Client: The target is a winged helix DNA-binding domain-containing protein from Actinomycetes: MAEKPRKGPGEEEGRAGSETWAAKPADLAGMGASAASEVDIDPVIHAQARLRIMATLAAVPVGDELHFPRLRELLDMTAGNLSTHLSKLEGAGYVQQNKTYAGRSPATFLALTPEGRVAFERYVRNLRSLLDA

The starting antibody Fv, numbered sequentially along each chain (H: heavy, L: light), is: VH: EVQLQESGPSLVKPSQTLSLTCSVTGDSDDFLAWSWIRKFPGNKLEYMGYIGAGGYTDYHPSLKSRISITRDTSKNQYYLQLNSVTTEDTATYYCASLAGSVWGAGTTVTVSS VL: DIVLTQSPATLSVTPGDSVSLSCRASQSISRSLHWYQQKSHESPRLLIKYATNLMSGIPSRFSGSGSGTDFTLSINSVETEDFGMYFCQQSYTVLRTFGGGTKLEIK

Here is the predicted structure of the unmutated complex.
Amino acid sequence: MAEKPRKGPGEEEGRAGSETWAAKPADLAGMGASAASEVDIDPVIHAQARLRIMATLAAVPVGDELHFPRLRELLDMTAGNLSTHLSKLEGAGYVQQNKTYAGRSPATFLALTPEGRVAFERYVRNLRSLLDA
Amino acid sequence: EVQLQESGPSLVKPSQTLSLTCSVTGDSDDFLAWSWIRKFPGNKLEYMGYIGAGGYTDYHPSLKSRISITRDTSKNQYYLQLNSVTTEDTATYYCASLAGSVWGAGTTVTVSS
Amino acid sequence: DIVLTQSPATLSVTPGDSVSLSCRASQSISRSLHWYQQKSHESPRLLIKYATNLMSGIPSRFSGSGSGTDFTLSINSVETEDFGMYFCQQSYTVLRTFGGGTKLEIK
């Protein structure tokens, strides 16, 4: 059985009436012909390893986190390779790393940031648009 | 190491457009998304918006009608435009990495006649 | 908007005192709360991310705690270089917001 995500720092949860200063995913779809045409496929996400990381973390419920060894297992990656790609995603602002302790042992937990979730949703939409053309 | 430097006018007249440039130098491979933040007189900070690695932008709702953040990745430069400025836009303007780990030195802009 | 209320507005102390700075969020933001220091004529410096994670190069006398709505930055034995402004900032939503700041000044 795969280790289940633990409750961690929250991602944005749906909120009735909340108007963020960001365009919603549906707004991007409505803008597809004009504004979205100036936004390329995200080069940080458009890499095999980072795409797999983003897709795996996007499946984690908002508010939950995934332990680093569990993410390694799901992706079948070495710790060094995974750590390198997580650093790039963190630098892009897409992934948060919560470094803490499990008992006395160092532990790292991961989740998408709100910006990372928006970026992944747009990446998927843009890729589908290219493939459907 | 990565370094950020803001540049642009220090004085802008009301109703004009404020245009600032953030120049990114050094080893910036791990920093692909950038924010603009301003600090008003009285030490209040406002997050203005950001541009993501894929070029997507999001802006503070109070600024959405008059702000634009753009980039030229070949020059590693990021731009802020703020249209129709008033004296209330007088502030020190910073660019920073989206995660907030690296900040520019800041540039003070005064809006007055 | 998620409002962050910092208290006290000003904290006057003698070097060597230990202090706690408060940041209260208008709604739960889990641990998506970050602390910045800004000294006179300098840019903000990230001290702590995600409530408790001390940034590299930040002295261990700084620590953070809290989750949900109530967060604390603690400075154990204030040093003269610690005086300045302290801001909290949330990243729970894309619309990031800052607290109003706490000024840490010499008594």
């Amino acid at each position: 059985m795969a280790e289940k995500p633990r409750k961690g720092p929250g991602e944005e949860e749906g909120r009735a009436g909340s108007e963020t200063w960001a365009a919603k995913p549906a707004d991007l779809a409505g803008m597809g012909a004009s504004a979205a045409s100036e936004v390329d496929i995200d080069p940080v996400i458009h890499a095999q390893a980072r795409l797999r990381i983003m897709a795996t973390l996007a499946a984690v419920p908002v508010g939950d986190e995934l332990h680093f060894p569990r993410l390694r297992e799901l992706l079948d990656m070495t710790a060094g390779n995974l750590s390198t790609h997580l650093s790039k995603l963190e630098g892009a602002g897409y992934v948060q790393q919560n470094k803490t302790y499990a008992g006395r042992s160092p532990a790292t937990f991961l989740a998408l940031t709100p910006e990372g979730r928006v970026a992944f949703e747009r990446y998927v939409r843009n890729l589908r648009s290219l493939l459907d053309a | 190491e990565v370094q950020l430097q803001e540049s642009g006018p220090s004085l802008v007249k009301p109703s004009q457009t404020l245009s600032l440039t953030c120049s990114v130098t050094g080893d910036s491979d791990d920093f692909l998304a950038w924010s603009w933040i301003r600090k008003f007189p009285g030490n209040k900070l406002e997050y203005m918006g950001y541009i993501g690695a894929g070029g997507y932008t999001d802006y503070h709702p109070s600024l959405k009608s008059r702000i634009s953040i753009t980039r030229d990745t070949s020059k590693n430069q990021y731009y802020l435009q703020l249209n129709s400025v008033t004296t209330e836009d007088t502030a020190t303007y910073y660019c920073a990495s989206l995660a907030g780990s690296v900040w520019g030195a800041g540039t003070t802009v005064t809006v007055s006649s | 908007d998620i409002v962050l209320t910092q208290s006290p507005a000003t904290l006057s102390v003698t070097p060597g005192d230990s202090v706690s700075l408060s940041c209260r969020a208008s709604q739960s933001i889990s641990r998506s709360l970050h602390w910045y220091q800004q000294k006179s004529h300098e840019s903000p410096r990230l001290l702590i991310k995600y409530a408790t994670n001390l940034m590299s190069g930040i002295p261990s006398r700084f620590s953070g705690s809290g989750s949900g709505t109530d967060f604390t930055l603690s400075i154990n034995s204030v040093e003269t270089e610690d005086f300045g402004m302290y801001f909290c900032q949330q990243s729970y939503t894309v619309l990031r917001t800052f607290g109003g700041g706490t000024k840490l000044e010499i008594k």

Consultant: Every structure and outcome here is a model's prediction, untested by experiment.

Client: What happens with H:Tyr56→Phe, H:Leu98→Gly and L:Leu95→Ile together?

Consultant: H:Tyr56 rests against target Arg122, H:Leu98 against Gly93 and Glu115, and L:Leu95 against Trp21. This design is predicted to bind far more weakly than the start. No reliable pose emerges. Removing the H:Leu98 side chain may leave a gap, but the swaps cannot be judged separately.

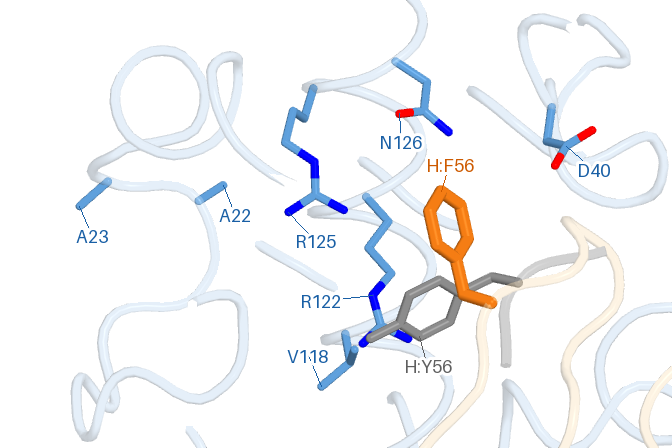
H:Tyr56→Phe near target Val118 and Arg122, with the old side chain gray, the new one orange and target residues blue. In every panel, a dashed line is a polar contact in that particular model; some don't hold up in repeat predictions, and the text doesn't count them.

Client: How about H:Gly54→Thr with L:Arg96→Ser?

Consultant: The H:Gly54 backbone hydrogen-bonds to target Asp42, and L:Arg96 forms a salt bridge with Glu115. The pair is predicted to be severely damaging, and the binder's placement becomes uncertain. Serine cannot supply the positive charge, and threonine may strain the loop; either could be responsible.

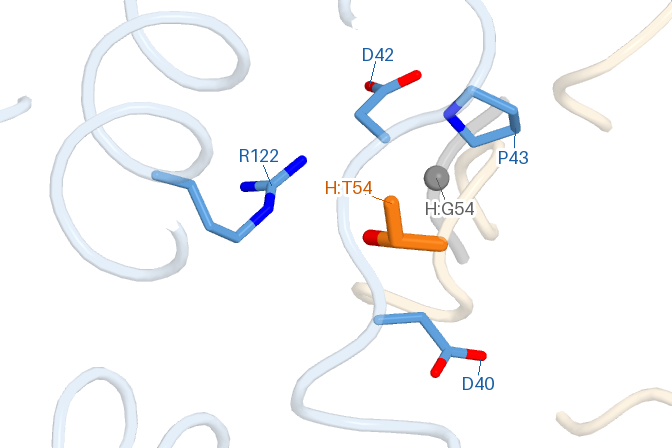
H:Gly54→Thr beside target Asp40, Asp42 and Pro43.

Client: And H:Asp58→Asn alone?

Consultant: H:Asp58 lies against target Trp21. Much weaker binding is predicted, with no dependable pose. Asparagine is about the same size, so charge may matter, though the tryptophan contact doesn't explain why.

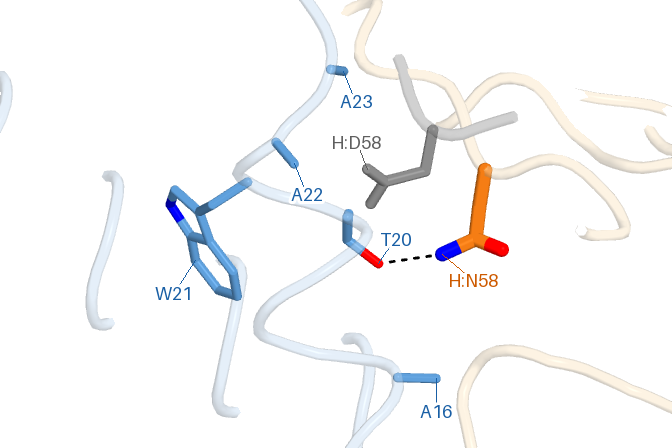
H:Asp58→Asn near target Thr20, Trp21 and Ala22.

Client: What does L:Val94→Leu do?

Consultant: This CDR-L3 valine touches target Trp21, Pro114 and Glu115. The design is predicted to bind more tightly and becomes the incumbent. The pose shifts, and leucine keeps Pro114 and Glu115 while leaving Trp21. Its longer reach may suit the surface of that helix.

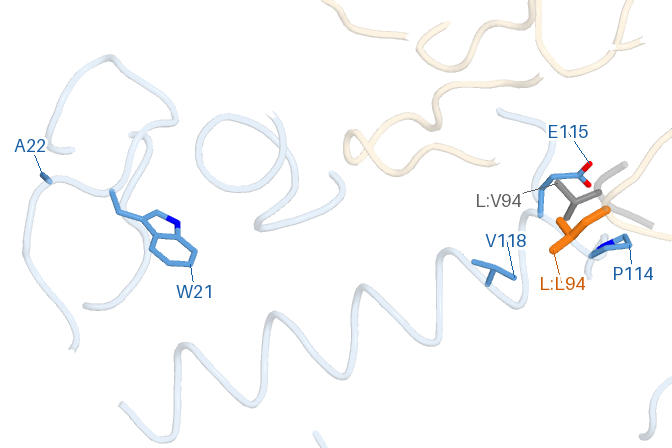
L:Val94→Leu with target Trp21, Pro114, Glu115 and Val118.

Client: Suppose we add H:Gly55→Leu, L:Lys49→Asn and L:Thr93→Trp?

Consultant: H:Gly55 grazes target Glu38 and Val39, framework L:Lys49 pairs with Glu90, and L:Thr93 skims Pro114. The combination is predicted to be highly damaging relative to the incumbent. It finds no convincing pose, perhaps because a salt bridge goes, or because the bulky newcomers lack room.

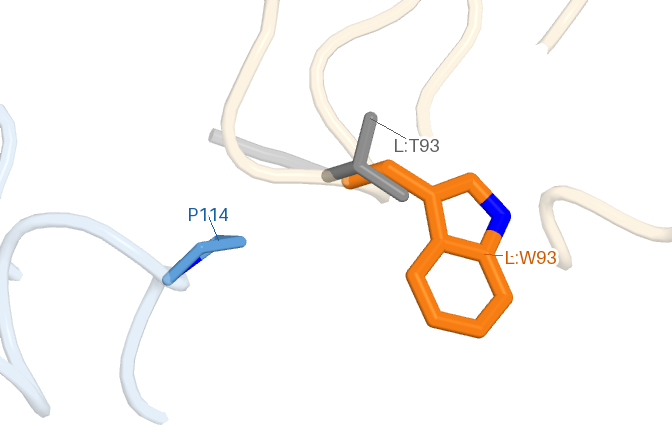
L:Thr93→Trp by target Pro114, with the variant overlaid on the earlier pose.

Client: What about H:Phe31→Leu, H:Tyr56→Phe and L:Tyr50→Leu?

Consultant: H:Phe31 only brushes target Gly91, H:Tyr56 lies on Arg122, and L:Tyr50 on Gln96. Together the swaps are predicted to be advantageous, so all carry forward. H:Leu31 settles onto Gly91, H:Phe56 adds Asn126, and L:Leu50 adds Asn98. H:Asp30 also gains packing with Lys88. The leucines may fit more snugly than the rings did, but no swap earns credit alone.

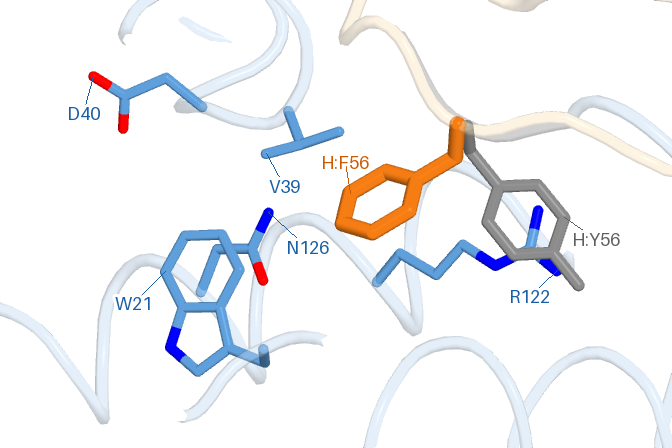
H:Tyr56→Phe near target Arg122 and Asn126, with the old binder overlaid on the new pose.

Client: How do H:Gly52→Leu and H:Leu98→Arg fare?

Consultant: H:Gly52 has a glancing contact with target Tyr94, while H:Leu98 covers Gly93 and Glu115. The prediction is for far weaker binding. H:Leu52 does meet Tyr94 and Glu115, and H:Arg98 forms a salt bridge with Glu115. But the binder moves, pulling H:Tyr50 off Glu115 and breaking a salt bridge the incumbent has between H:Asp58 and Arg122. Crowding probably outweighs the new contacts.

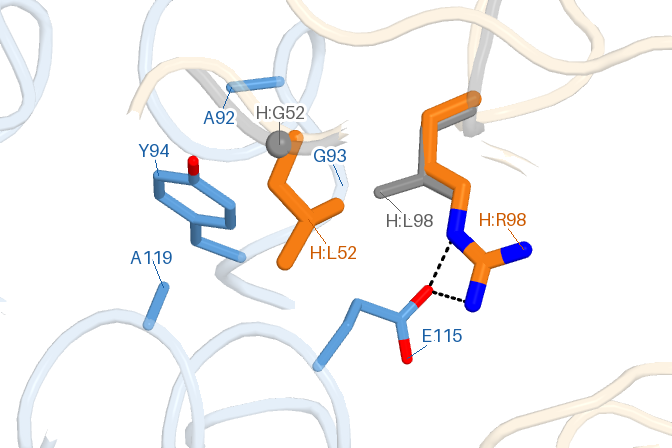
H:Leu98→Arg and H:Gly52→Leu around target Gly93, Tyr94 and Glu115.

Client: What of L:Thr93→Leu?

Consultant: The threonine makes only faint contact with target Pro114. This design is predicted to bind more weakly. The pose shifts and leucine engages Pro114 no better, so the extra hydrophobic bulk seems to buy nothing. The contacts leave the loss itself unexplained.

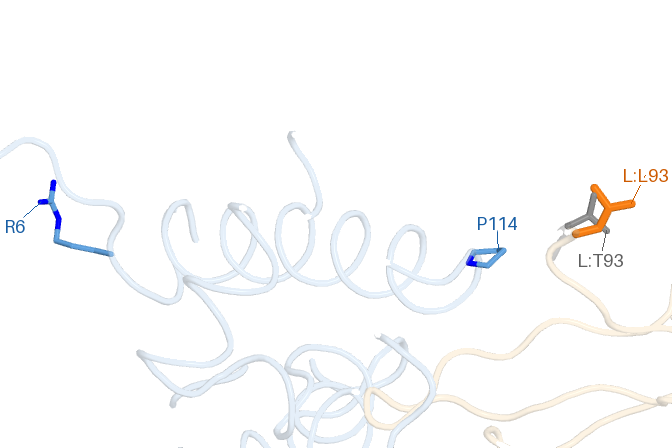
L:Thr93→Leu with target Arg6 and Pro114.

Client: And H:Asp58→Asn on the present incumbent?

Consultant: Here the aspartate is paired with target Arg122. The swap is predicted to be damaging. Asparagine holds no lasting contact, and the binder slides toward Ala92, losing packing on Lys88, Gly91 and Val44. Both results at this position point to a preference for the negative charge, although only this one has a salt bridge to account for it.

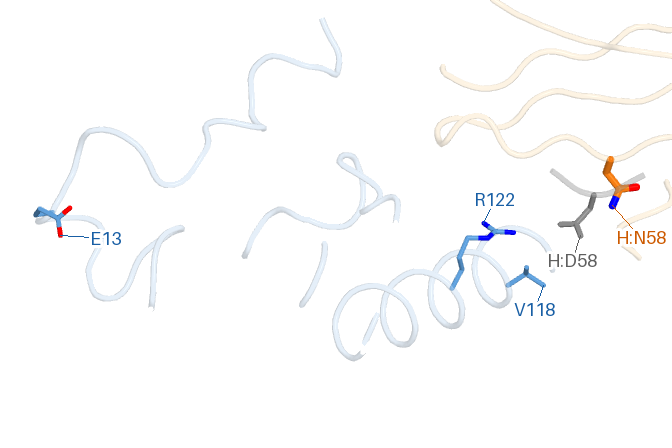
H:Asp58→Asn near target Val118 and Arg122.

Client: What follows from L:Leu94→Met?

Consultant: The leucine now sits against target Pro114, Glu115 and Val118. Binding is predicted to weaken. Methionine touches the same residues, but the pose changes, costing the H:Asp58 salt bridge and the H:Ala53 backbone hydrogen bond to Tyr94. Leucine's combination of length and branching may seat the binder better than either valine or methionine.

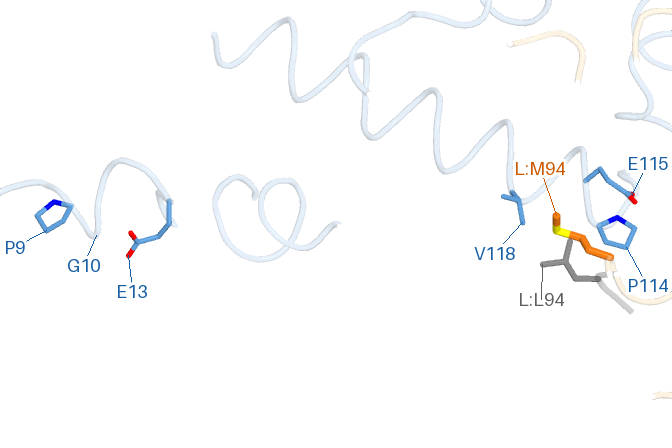
L:Leu94→Met against target Pro114, Glu115 and Val118.

Client: And L:Arg96→Glu?

Consultant: That arginine is the salt-bridge partner of target Glu115. Reversing its charge is predicted to be very damaging. Two carboxylates now sit close together and presumably repel. The binder shifts, and L:Asn53 loses its hydrogen bonds to Asn98 and the Lys99 backbone.

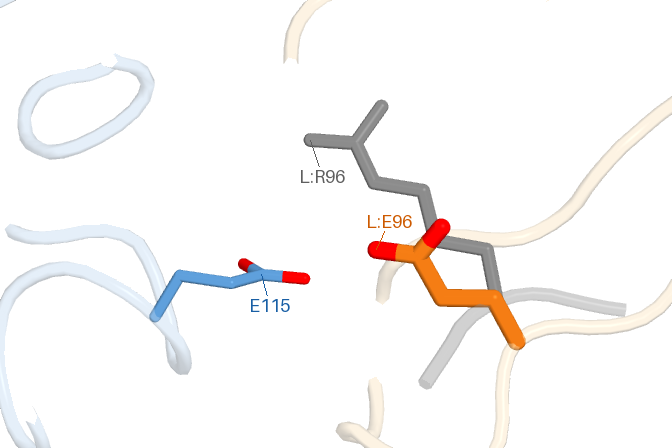
L:Arg96→Glu beside target Glu115, with the old binder overlaid on the new pose.

Client: What about H:Phe56→Tyr with L:Ser91→Asn?

Consultant: H:Phe56 contacts target Arg122 and Asn126, and L:Ser91 just reaches Pro114. Tighter binding is predicted, making this the incumbent. L:Asn91 hydrogen-bonds to Glu115, while the restored tyrosine keeps only Arg122 and H:Asp30 loses its packing on Lys88. An amide is a good donor to a carboxylate, so the new bond is a plausible cause, though it is not isolated.

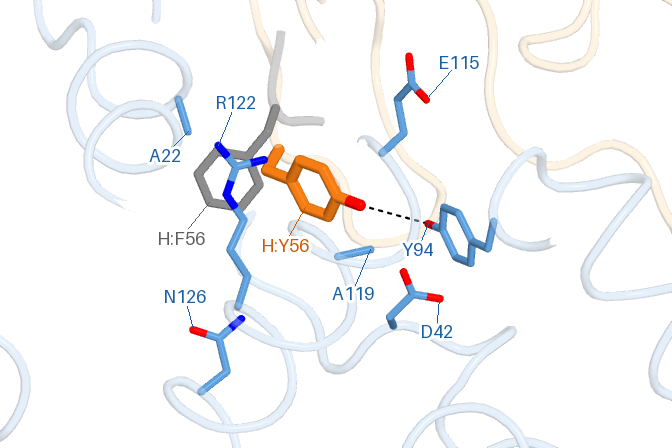
H:Phe56→Tyr near target Asp42, Arg122 and Asn126.

Client: How do H:Gly52→Ala, L:Asn53→Gln and L:Asn91→Ser turn out?

Consultant: H:Gly52 grazes target Tyr94, L:Asn53 hydrogen-bonds to Asn98 and the Lys99 backbone, and L:Asn91 to Glu115. The design is predicted to bind much more weakly. Alanine gains nothing, glutamine bonds to the Gln97 backbone instead, and serine lets go of Glu115. As the pose shifts, the heavy chain loses contacts with Ala92, Val44 and Asp42. Side-chain length may be critical at any of these positions.

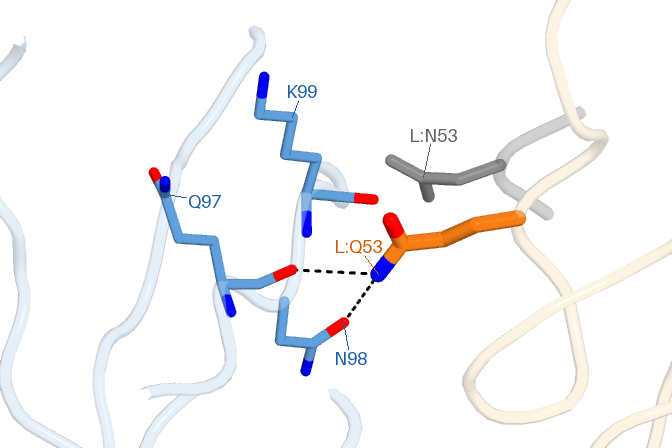
L:Asn53→Gln along target Gln97, Asn98 and Lys99.

Client: And H:Tyr59→Leu with L:Asn91→Leu?

Consultant: H:Tyr59 is in marginal contact with target Asp27, and L:Asn91 bonds to Glu115. These swaps are predicted to be damaging. H:Leu59 finds no steady partner, and L:Leu91 merely skims Pro114. Hydrogen bonds from H:Asp30 to Ala92 and L:Arg31 to Asn98 also disappear. Leucine resembles asparagine in size but cannot donate a side-chain hydrogen bond, which may explain part of the loss.

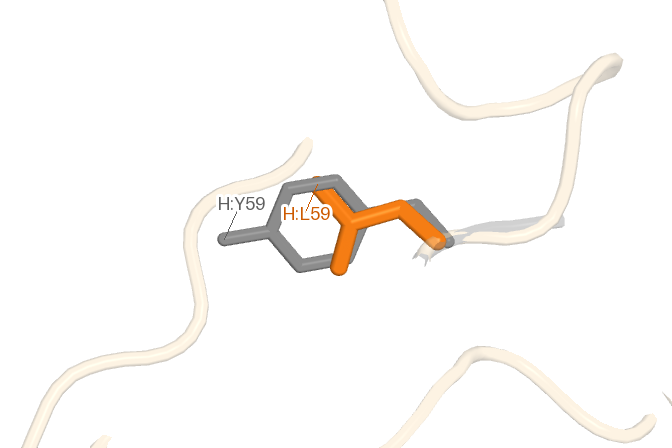
H:Tyr59→Leu, with the old binder overlaid on the new pose and no target residue near enough to draw.

Client: What happens with H:Ala53→Gly, H:Tyr59→Lys and L:Arg96→Phe?

Consultant: H:Ala53 touches target Val44 and bonds through its backbone to Tyr94. H:Tyr59 brushes Asp27, and L:Arg96 pairs with Glu115. The set is predicted to bind far more weakly. Glycine keeps Tyr94 but loses Val44, lysine makes no stable contact, and phenylalanine lies against Glu115 without balancing its charge. The H:Asp58 salt bridge goes too. Given the glutamate result, losing L:Arg96 is a likely contributor.

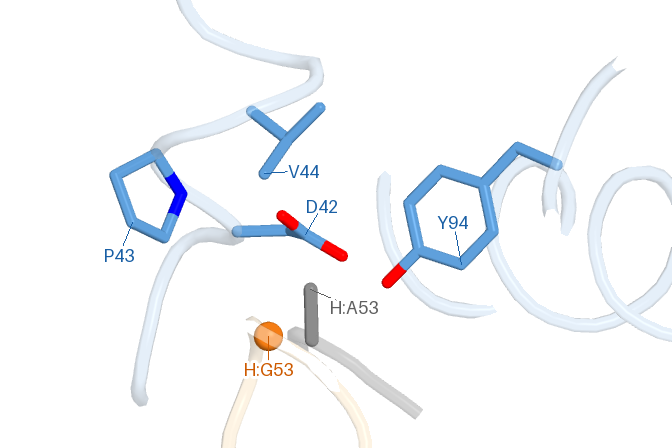
H:Ala53→Gly near target Val44 and Tyr94.

Client: Which design is best overall?

Consultant: The one carrying H:Phe31→Leu, L:Tyr50→Leu, L:Ser91→Asn and L:Val94→Leu, with H:Tyr56 restored. Its interface is confidently modelled, and it is predicted to bind far more tightly than the start.

Its sequence is: VH: EVQLQESGPSLVKPSQTLSLTCSVTGDSDDLLAWSWIRKFPGNKLEYMGYIGAGGYTDYHPSLKSRISITRDTSKNQYYLQLNSVTTEDTATYYCASLAGSVWGAGTTVTVSS VL: DIVLTQSPATLSVTPGDSVSLSCRASQSISRSLHWYQQKSHESPRLLIKLATNLMSGIPSRFSGSGSGTDFTLSINSVETEDFGMYFCQQNYTLLRTFGGGTKLEIK

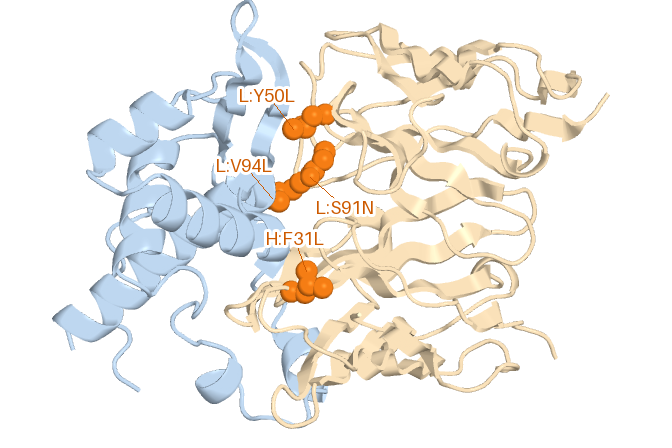
The whole final complex, with the target pale blue, the binder pale orange and side chains that differ from the start as orange spheres.

Client: So what does this target want from a binder?

Consultant: The predictions favor a positive charge and a hydrogen-bond donor at target Glu115, supplied by L:Arg96 and L:Asn91, with H:Tyr50 and H:Leu98 packed alongside. They favor leucine at L:94 against Pro114 and Val118, and aspartate at H:58 opposite Arg122, where either tyrosine or phenylalanine at H:56 can pack. Those choices at L:96, L:94 and H:58 have support from single swaps.

The remaining preferences are less certain, coming from grouped swaps or contacts alone. Small H:Gly52, H:Ala53 and H:Gly54 let the loop approach target Asp40, Asp42, Val44 and Tyr94. H:Asp30 and L:Lys49 complement Lys88 and Glu90, H:Leu31 and H:Leu32 meet Gly91 and Val44, and L:Leu50, L:Asn53 and L:Arg31 engage the Gln96–Lys99 strand.

The predictions disfavor an acid facing Glu115, neutralizing H:Asp58, and added bulk at L:93 or among the CDR-H2 glycines. A new contact appears to be worth little if it displaces the charge pairs and backbone bonds already in place.